# Design review: a minibinder against guanylate kinase

## The starting design

The starting design was a 71-residue minibinder lying across a strand and neighbouring helices of guanylate kinase from Verrucomicrobiota. All structures and changes in binding were computed, not measured in the lab.

Target sequence: MKEPNSIGDKGRLLIVSGPAGSGKTTVCNRLLEVSPKLERVITATTRAPRGDERDGLDYYFLNAADFEERIGRDAFYEYARVHGNHYGTLKSEVQEKLLSGMDLLLNIDVQGAASFRQTADQDPLLKGRIATVFIMPPSREELEKRLRGRGTDTEDEVRRRLHVAEEEMKQAPLYDYILMSADKDADFHQLLAIYQSEGKRDRPSNPSGRPNTSA

Starting binder: QSSPIPGIVVPNRPPLGYTKEQMREIKELLEFFAEKDEIDLMIEMIAALSKGENPDEVIKKFKEIKKKLEQ

The two are predicted to dock like this:
Amino acid sequence: MKEPNSIGDKGRLLIVSGPAGSGKTTVCNRLLEVSPKLERVITATTRAPRGDERDGLDYYFLNAADFEERIGRDAFYEYARVHGNHYGTLKSEVQEKLLSGMDLLLNIDVQGAASFRQTADQDPLLKGRIATVFIMPPSREELEKRLRGRGTDTEDEVRRRLHVAEEEMKQAPLYDYILMSADKDADFHQLLAIYQSEGKRDRPSNPSGRPNTSA
Amino acid sequence: QSSPIPGIVVPNRPPLGYTKEQMREIKELLEFFAEKDEIDLMIEMIAALSKGENPDEVIKKFKEIKKKLEQ
Repeated sequence: MKEPNSIGDKGRLLIVSGPAGSGKTTVCNRLLEVSPKLERVITATTRAPRGDERDGLDYYFLNAADFEERIGRDAFYEYARVHGNHYGTLKSEVQEKLLSGMDLLLNIDVQGAASFRQTADQDPLLKGRIATVFIMPPSREELEKRLRGRGTDTEDEVRRRLHVAEEEMKQAPLYDYILMSADKDADFHQLLAIYQSEGKRDRPSNPSGRPNTSA
Repeated sequence: QSSPIPGIVVPNRPPLGYTKEQMREIKELLEFFAEKDEIDLMIEMIAALSKGENPDEVIKKFKEIKKKLEQ
């Protein structure tokens, strides 16, 4: 008899989004450093590697034909075209690693998170195993300050980036958790608390949990 | 008692600290403010919940604000 992988043996997927300047990359990296069962999802792209990026570590670097072939056979949970290149999250990457008992962290934009949300309702592996977190800036003033501090952007560029960030913030209510950003240390502790809480949701006390005391 | 994860708003994740009804009302209010492009009100509501203010009191306050915006 094949031993079933109980649902408690499978890992969980934590998806983190937030506008540019939210500090989500720093907080996510810190969570990865202290969480031995948590690994970053390796996403796929058609762009060329930059600097010292490595295939299978930073991204799966695919050519356009390979990416299109995978689109045709429904191999992605989400994908998008950005500046002439495709990016996407392979179903095999997520499924194989979750089934092995590994937890996964995926830092993506709100469009990618929306695609996962739609797909998760129809995917038996992800149902009940996905959690989404939106990191909310503490004020529009702070968000604008962070966007202006990115270099010598024109007023029009700042306005466009602010508009994009505000449109992203409108998606926050669709997330499982909204993390109000304060500082990197507080944000990390809150994200860690979410991750640990999600690990507890499959506690076995429930399921055999016949209400045998319903007498 | 208070939310099991203080400082975190939970619009879509039972059973962490809010009732299903509270979560639905929080989500609906935030969605309303998002639709009306009221980003500052979204942040204010989330901040209040994050500080651990009583969810029913926060919901009541922001329902009053919603009513004023609908006039």

Below, residues numbered up to 71 are the binder's, and higher numbers are the target's. A short binder strand paired with the target through backbone hydrogen bonding between Val9 and Ile178, while Ile8 and Val10 rested against Tyr177. In the following loop, Arg13 formed salt bridges with Asp176 and Glu198. The first helix covered Pro173, Asp37 paired with Lys170, and the second helix lay over Met136, Arg140 and Met169.

Each round made replacements in the best design so far, called the reference, and was compared with it.

## The strand and first helix

Round 1 put threonine in place of Ile5, isoleucine in place of Val9 and tryptophan in place of Lys27, and the predicted result was a loss of binding. Ile9 extended the strand pairing to Met180 and Trp27 reached Ile178, but position 5 left Ala193 and Ile194, and Pro11 came off Ile178. The lost nonpolar packing may have outweighed the gains.

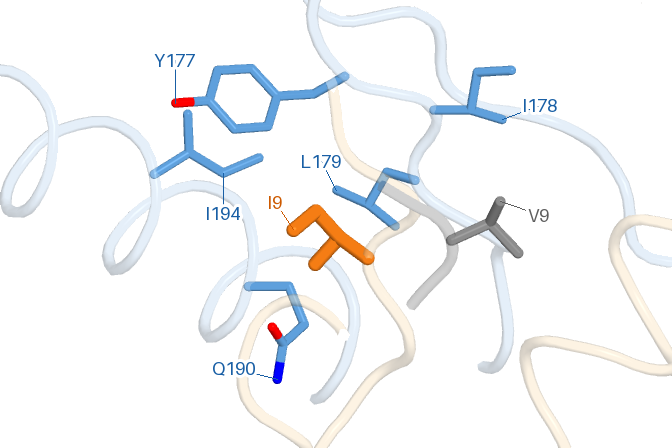
Isoleucine (orange) in place of Val9 (gray), with target Tyr177, Ile178, Gln190 and Ile194 in blue and the old binder overlaid on the new pose. The close-ups each come from a single predicted structure, whose polar contacts are dashed; the description keeps to bonds found in a majority of the models.

In round 2, glutamine in place of Gly7 with valine in place of Leu30 was likely a large setback. Gln7 found no stable partner, Val30 still met Pro173, and Asn12 lost its hydrogen bond to that proline's backbone. Reduced loop flexibility or valine's poorer fit in a helix could have been responsible.

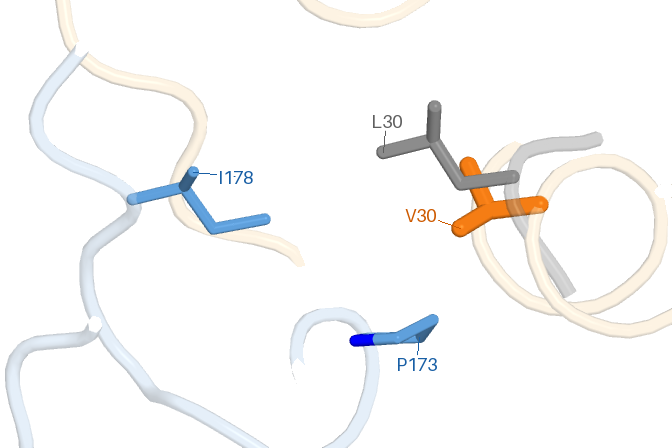
Valine in place of Leu30, beside target Pro173 and Ile178.

## The loop at Asp176 and the neighbouring helices

Incorporating tyrosine in place of Arg13 and lysine in place of Glu31, in round 3, was predicted to leave affinity about the same. Tyr13 gave up the salt bridges but hydrogen-bonded to Arg201, while Lys31 stayed against Pro173. Removing a positive charge near Arg201 may have offset the loss.

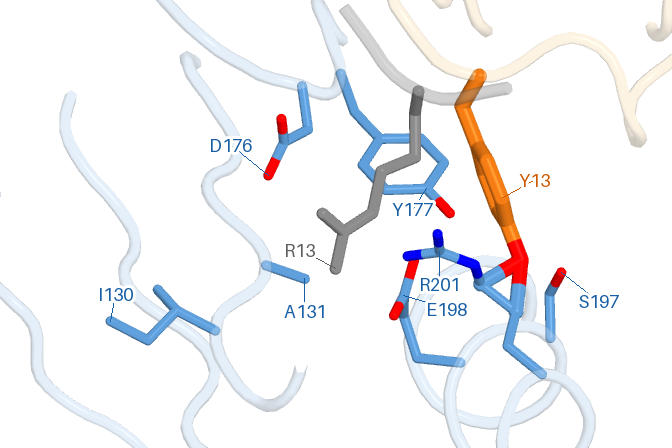
Tyrosine in place of Arg13, among target Asp176, Tyr177, Glu198 and Arg201.

Round 4 put leucine in place of Ile5, glycine in place of Arg13 and phenylalanine in place of Ile46, with a large loss of predicted binding. Phe46 kept the same partners, but Gly13 held none of arginine's. The pose shifted, Leu5 moved to Arg201, and Val9 took over Gln190 and Ile194 from Ile8. Removing the side chain at 13 plausibly loosened the loop, though that replacement was not isolated.

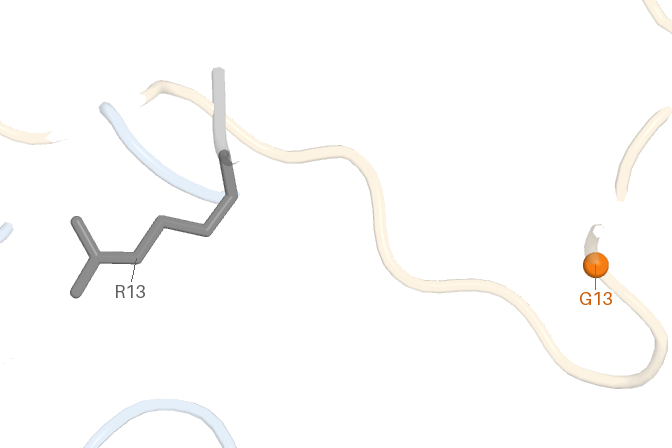
Glycine in place of Arg13, with the old binder overlaid on the new pose.

In round 5, serine in place of Asn12, lysine in place of Arg13 and leucine in place of Ile43 were likely a wash. Ser12 lost the hydrogen bonds to the Pro173 and Tyr175 backbones. Lys13, still long and positive, preserved the links to Glu198 and Ile130, and Leu43 added Met136, perhaps compensating.

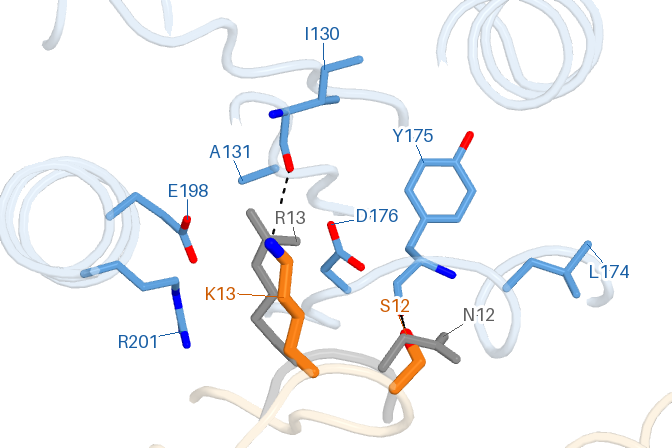
Lysine in place of Arg13 and serine in place of Asn12, near target Ile130, Tyr175, Asp176 and Glu198.

Incorporating leucine in place of Pro11, phenylalanine in place of Arg13 and aspartate in place of Ala34, in round 6, sharply reduced modelled affinity. Leu11 gained Pro173 packing and a backbone hydrogen bond with Asp176. Phe13, however, lost arginine's polar contacts and lacked tyrosine's hydroxyl to make new ones. Asp34, a poor helix former, met Lys170 without a salt bridge. Either could have caused the drop.

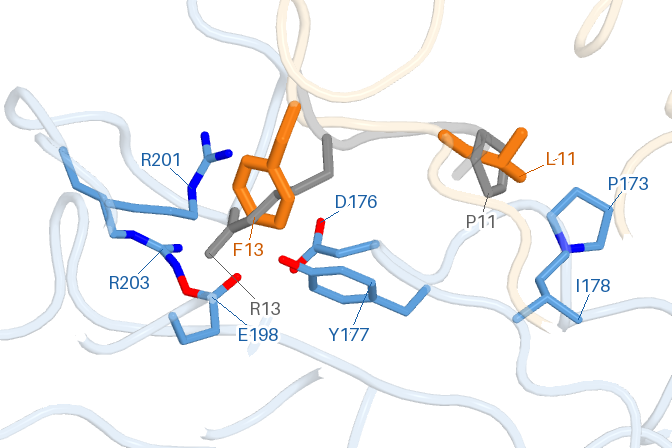
Phenylalanine in place of Arg13 and leucine in place of Pro11, near target Pro173, Asp176, Tyr177 and Arg201.

Round 7 put valine in place of both Gly7 and Ile43, with essentially no change in predicted binding. Val7 paired with the Ile178 backbone as Ile8 left Gln190 and Ile194, possibly an even trade. The shorter Val43 only grazed Ser139 and Met169.

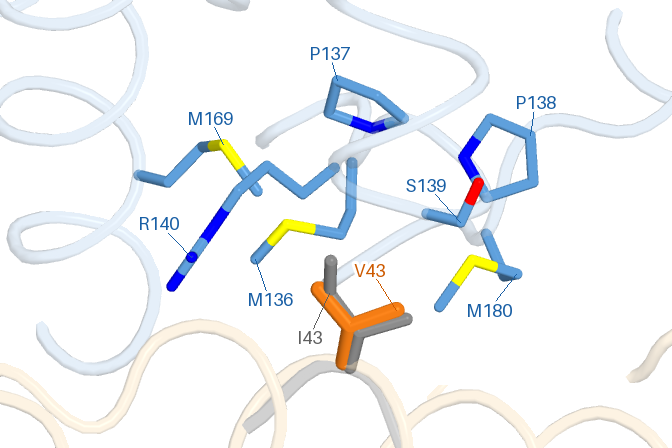
Valine in place of Ile43, facing target Met136, Ser139 and Met169.

## The loops flanking the strand

In round 8, leucine in place of both Pro6 and Pro11, with phenylalanine in place of Leu16, was likely an improvement, and this design became the reference. The Leu6 backbone hydrogen-bonded to Gln190, while position 16 lost steady contact with Tyr177. Leu11 kept Ile178, added Pro173 and bonded to the Asp176 backbone, and Asn12 switched from Pro173 and Tyr175 to Asp176.

Unlike proline, leucine has a backbone NH to donate, which may have let the strand pairing run further. Leu11 had made the same contacts in round 6, so they did not guarantee a gain.

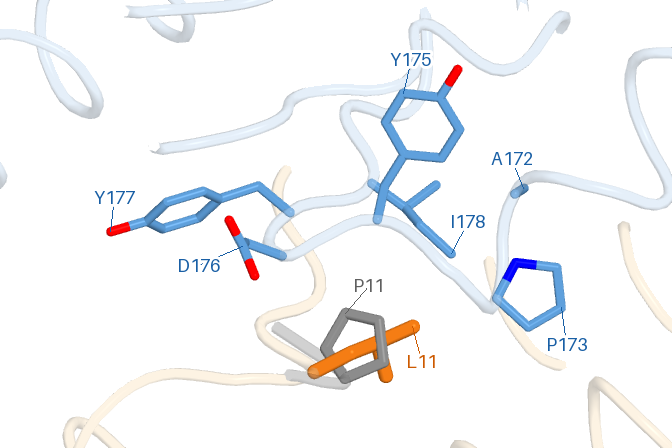
Leucine in place of Pro11, beside target Pro173, Asp176 and Ile178.

Incorporating serine in place of Gln1 and valine in place of Ser2, in round 9, was not expected to alter affinity appreciably. Neither position engaged the target consistently before or after.

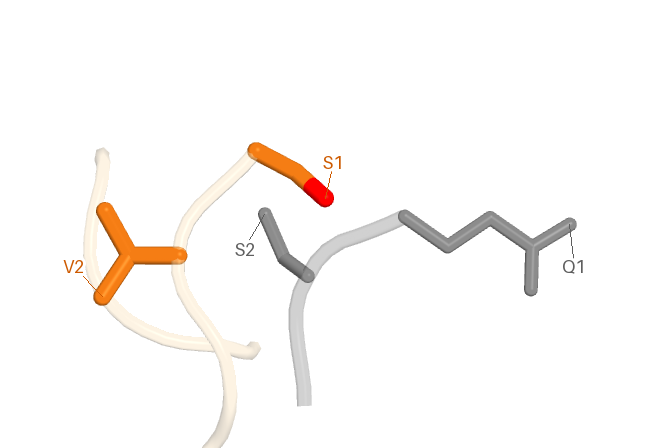
Serine in place of Gln1 and valine in place of Ser2, with the old binder overlaid on the new pose.

Round 10 put aspartate in place of Asn12 and alanine in place of Pro14, and computed binding hardly moved. Asp12 brought a like charge near Asp176 but kept the backbone pairing, suggesting that the main chain mattered more here. Position 14 still only brushed Arg201.

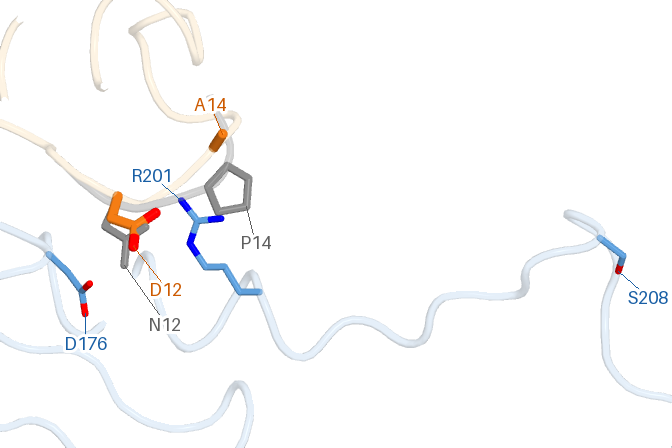
Aspartate in place of Asn12 and alanine in place of Pro14, near target Asp176 and Arg201.

## The helical face and its bordering loops

In round 11, tyrosine in place of Val10, valine in place of Asp37 and methionine in place of Ile43 were likely a major setback. Tyr10 stayed on Tyr177, and Met43 reached Met136 as Ile46 lost it. Val37 could not keep the salt bridge to Lys170, and Met42 also left that lysine. Weaker engagement of Lys170 was a plausible cause, though not isolated.

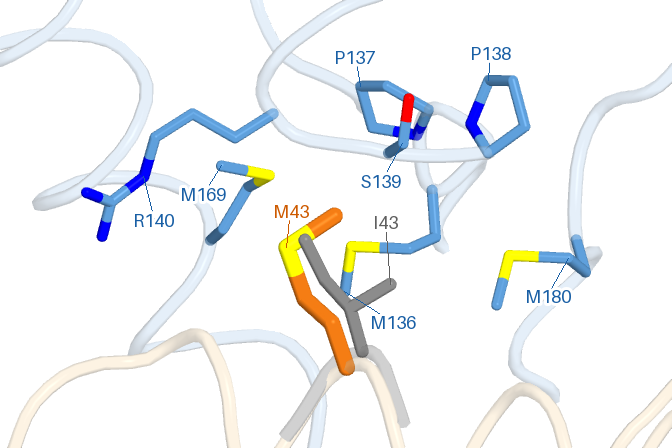
Methionine in place of Ile43, facing target Met136, Ser139 and Met169.

Incorporating methionine in place of Gln1 and proline in place of Leu6, in round 12, left predicted affinity about level. Position 1 remained free, and the restored proline kept the backbone hydrogen bond to Gln190. The leucine at 6 therefore seemed unnecessary for the gain in round 8.

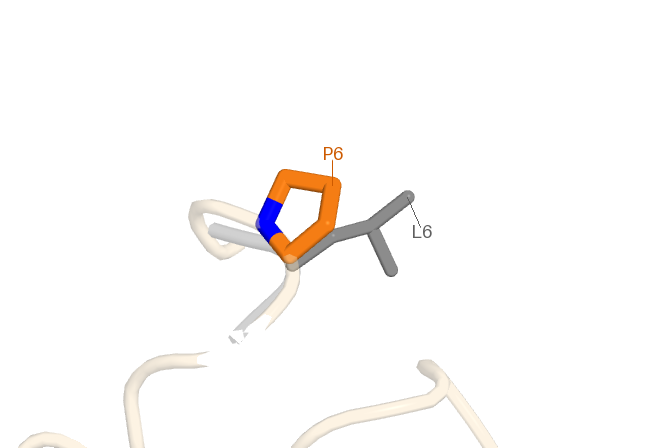
Proline in place of binder Leu6.

Round 13 put aspartate in place of Pro14, lysine in place of Pro15 and serine in place of Ile39, with little change in modelled binding. Asp14 had no lasting partner, and the small, polar Ser39 surrendered packing against Arg140, Glu166 and Lys170. Lys15 may have compensated through new hydrogen bonds to Tyr177 and Ser197 and a salt bridge with Glu198.

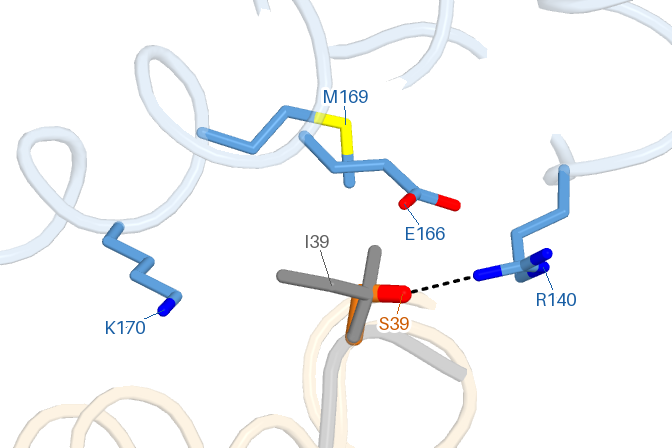
Serine in place of Ile39, near target Arg140, Glu166, Met169 and Lys170.

In round 14, glutamine in place of Leu6, isoleucine in place of Pro15 and arginine in place of Glu31 were likely a wash. The backbone bond to Gln190 survived, and Ile15 merely skimmed Arg201. Arg31 lay against Pro173 as glutamate and lysine had, suggesting that this contact was indifferent to charge.

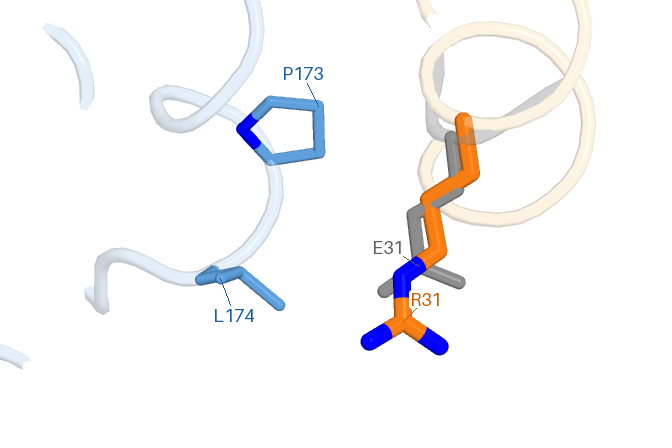
Arginine in place of Glu31, beside target Pro173 and Leu174.

Incorporating tryptophan in place of Pro14 and valine in place of Ile43, in round 15, was predicted to have little effect on affinity. The large ring found no stable seat on the target. Val43 again loosened contact with Ser139 and Met169 at no evident cost.

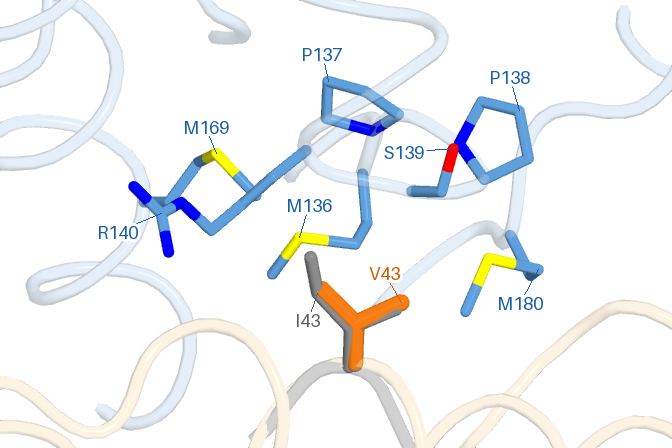
Valine in place of Ile43, near target Met136, Ser139 and Met169.

Round 16 put tryptophan in place of Leu11, tyrosine in place of Asn12 and proline in place of Ser50, and the predicted result was a severe loss of binding. The pose shifted, and Trp11 left Pro173, Asp176 and Ile178 for Tyr177 and Ser197. Tyr12 kept its backbone pairing, but Leu6 and Gly7 lost their hydrogen bonds to Gln190 and Met180, and Pro50 came off Met180. Tryptophan may have been too bulky for leucine's site, or proline may have distorted the second helix.

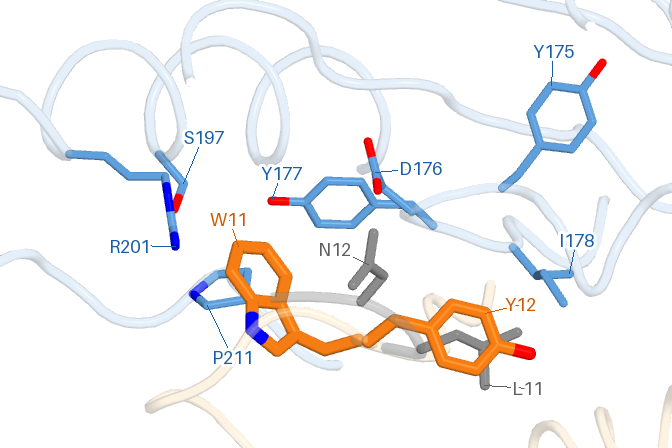
Tryptophan in place of Leu11 and tyrosine in place of Asn12, near target Asp176, Tyr177 and Ser197, with the old binder overlaid on the new pose.

In round 17, glycine in place of Pro15 with glutamate in place of Lys60 was likely an improvement, and both were kept. Neither the loop position nor position 60, in the third helix, held the target before or after, and Arg13 lost its packing against Glu198. The contacts did not explain the gain.

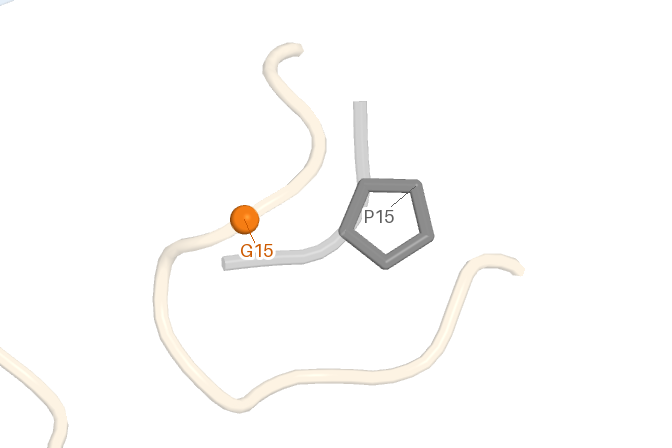
Glycine in place of Pro15, with the old binder overlaid on the new pose.

## The whole interface

The best design came from round 17 and carried Leu6, Leu11, Gly15, Phe16 and Glu60. It was predicted to bind far better than the start, through a confidently modelled interface in which Phe16 rested on Tyr177 and Ser197.

Final binder: QSSPILGIVVLNRPGFGYTKEQMREIKELLEFFAEKDEIDLMIEMIAALSKGENPDEVIEKFKEIKKKLEQ

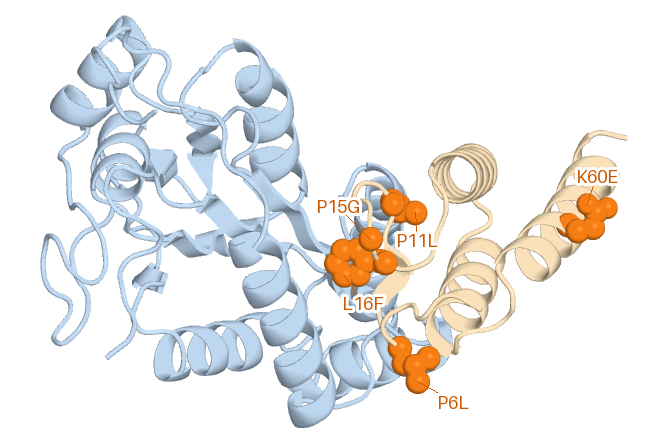
The final complex, with the target pale blue, the binder pale orange and side chains that differ from the start as orange spheres.

The predictions favored backbone pairing from Gly7, Val9, Leu11 and Asn12 along target Met180, Ile178 and Asp176. Nonpolar side chains accompanied it, with Ile8 and Val10 on Tyr177 and Leu11 on Pro173 and Ile178. Position 13 appeared to suit a long side chain able to hydrogen-bond, such as arginine, lysine or tyrosine.

On the helical face, the favored design placed Leu30 and Met42 against Pro173, Ile46 against Met136 and Met180, and the acidic Asp37 and Asp40 opposite Lys170 and Arg140. Positions 1, 6, 14 and 31 tolerated varied chemistry, and 43 accepted leucine or valine.

The predictions argued against glycine or phenylalanine at 13, tryptophan at 11, removing the acid at 37, and poorer helix formers at 30, 34 and 50. Each came with other replacements, so these cautions remained inferences.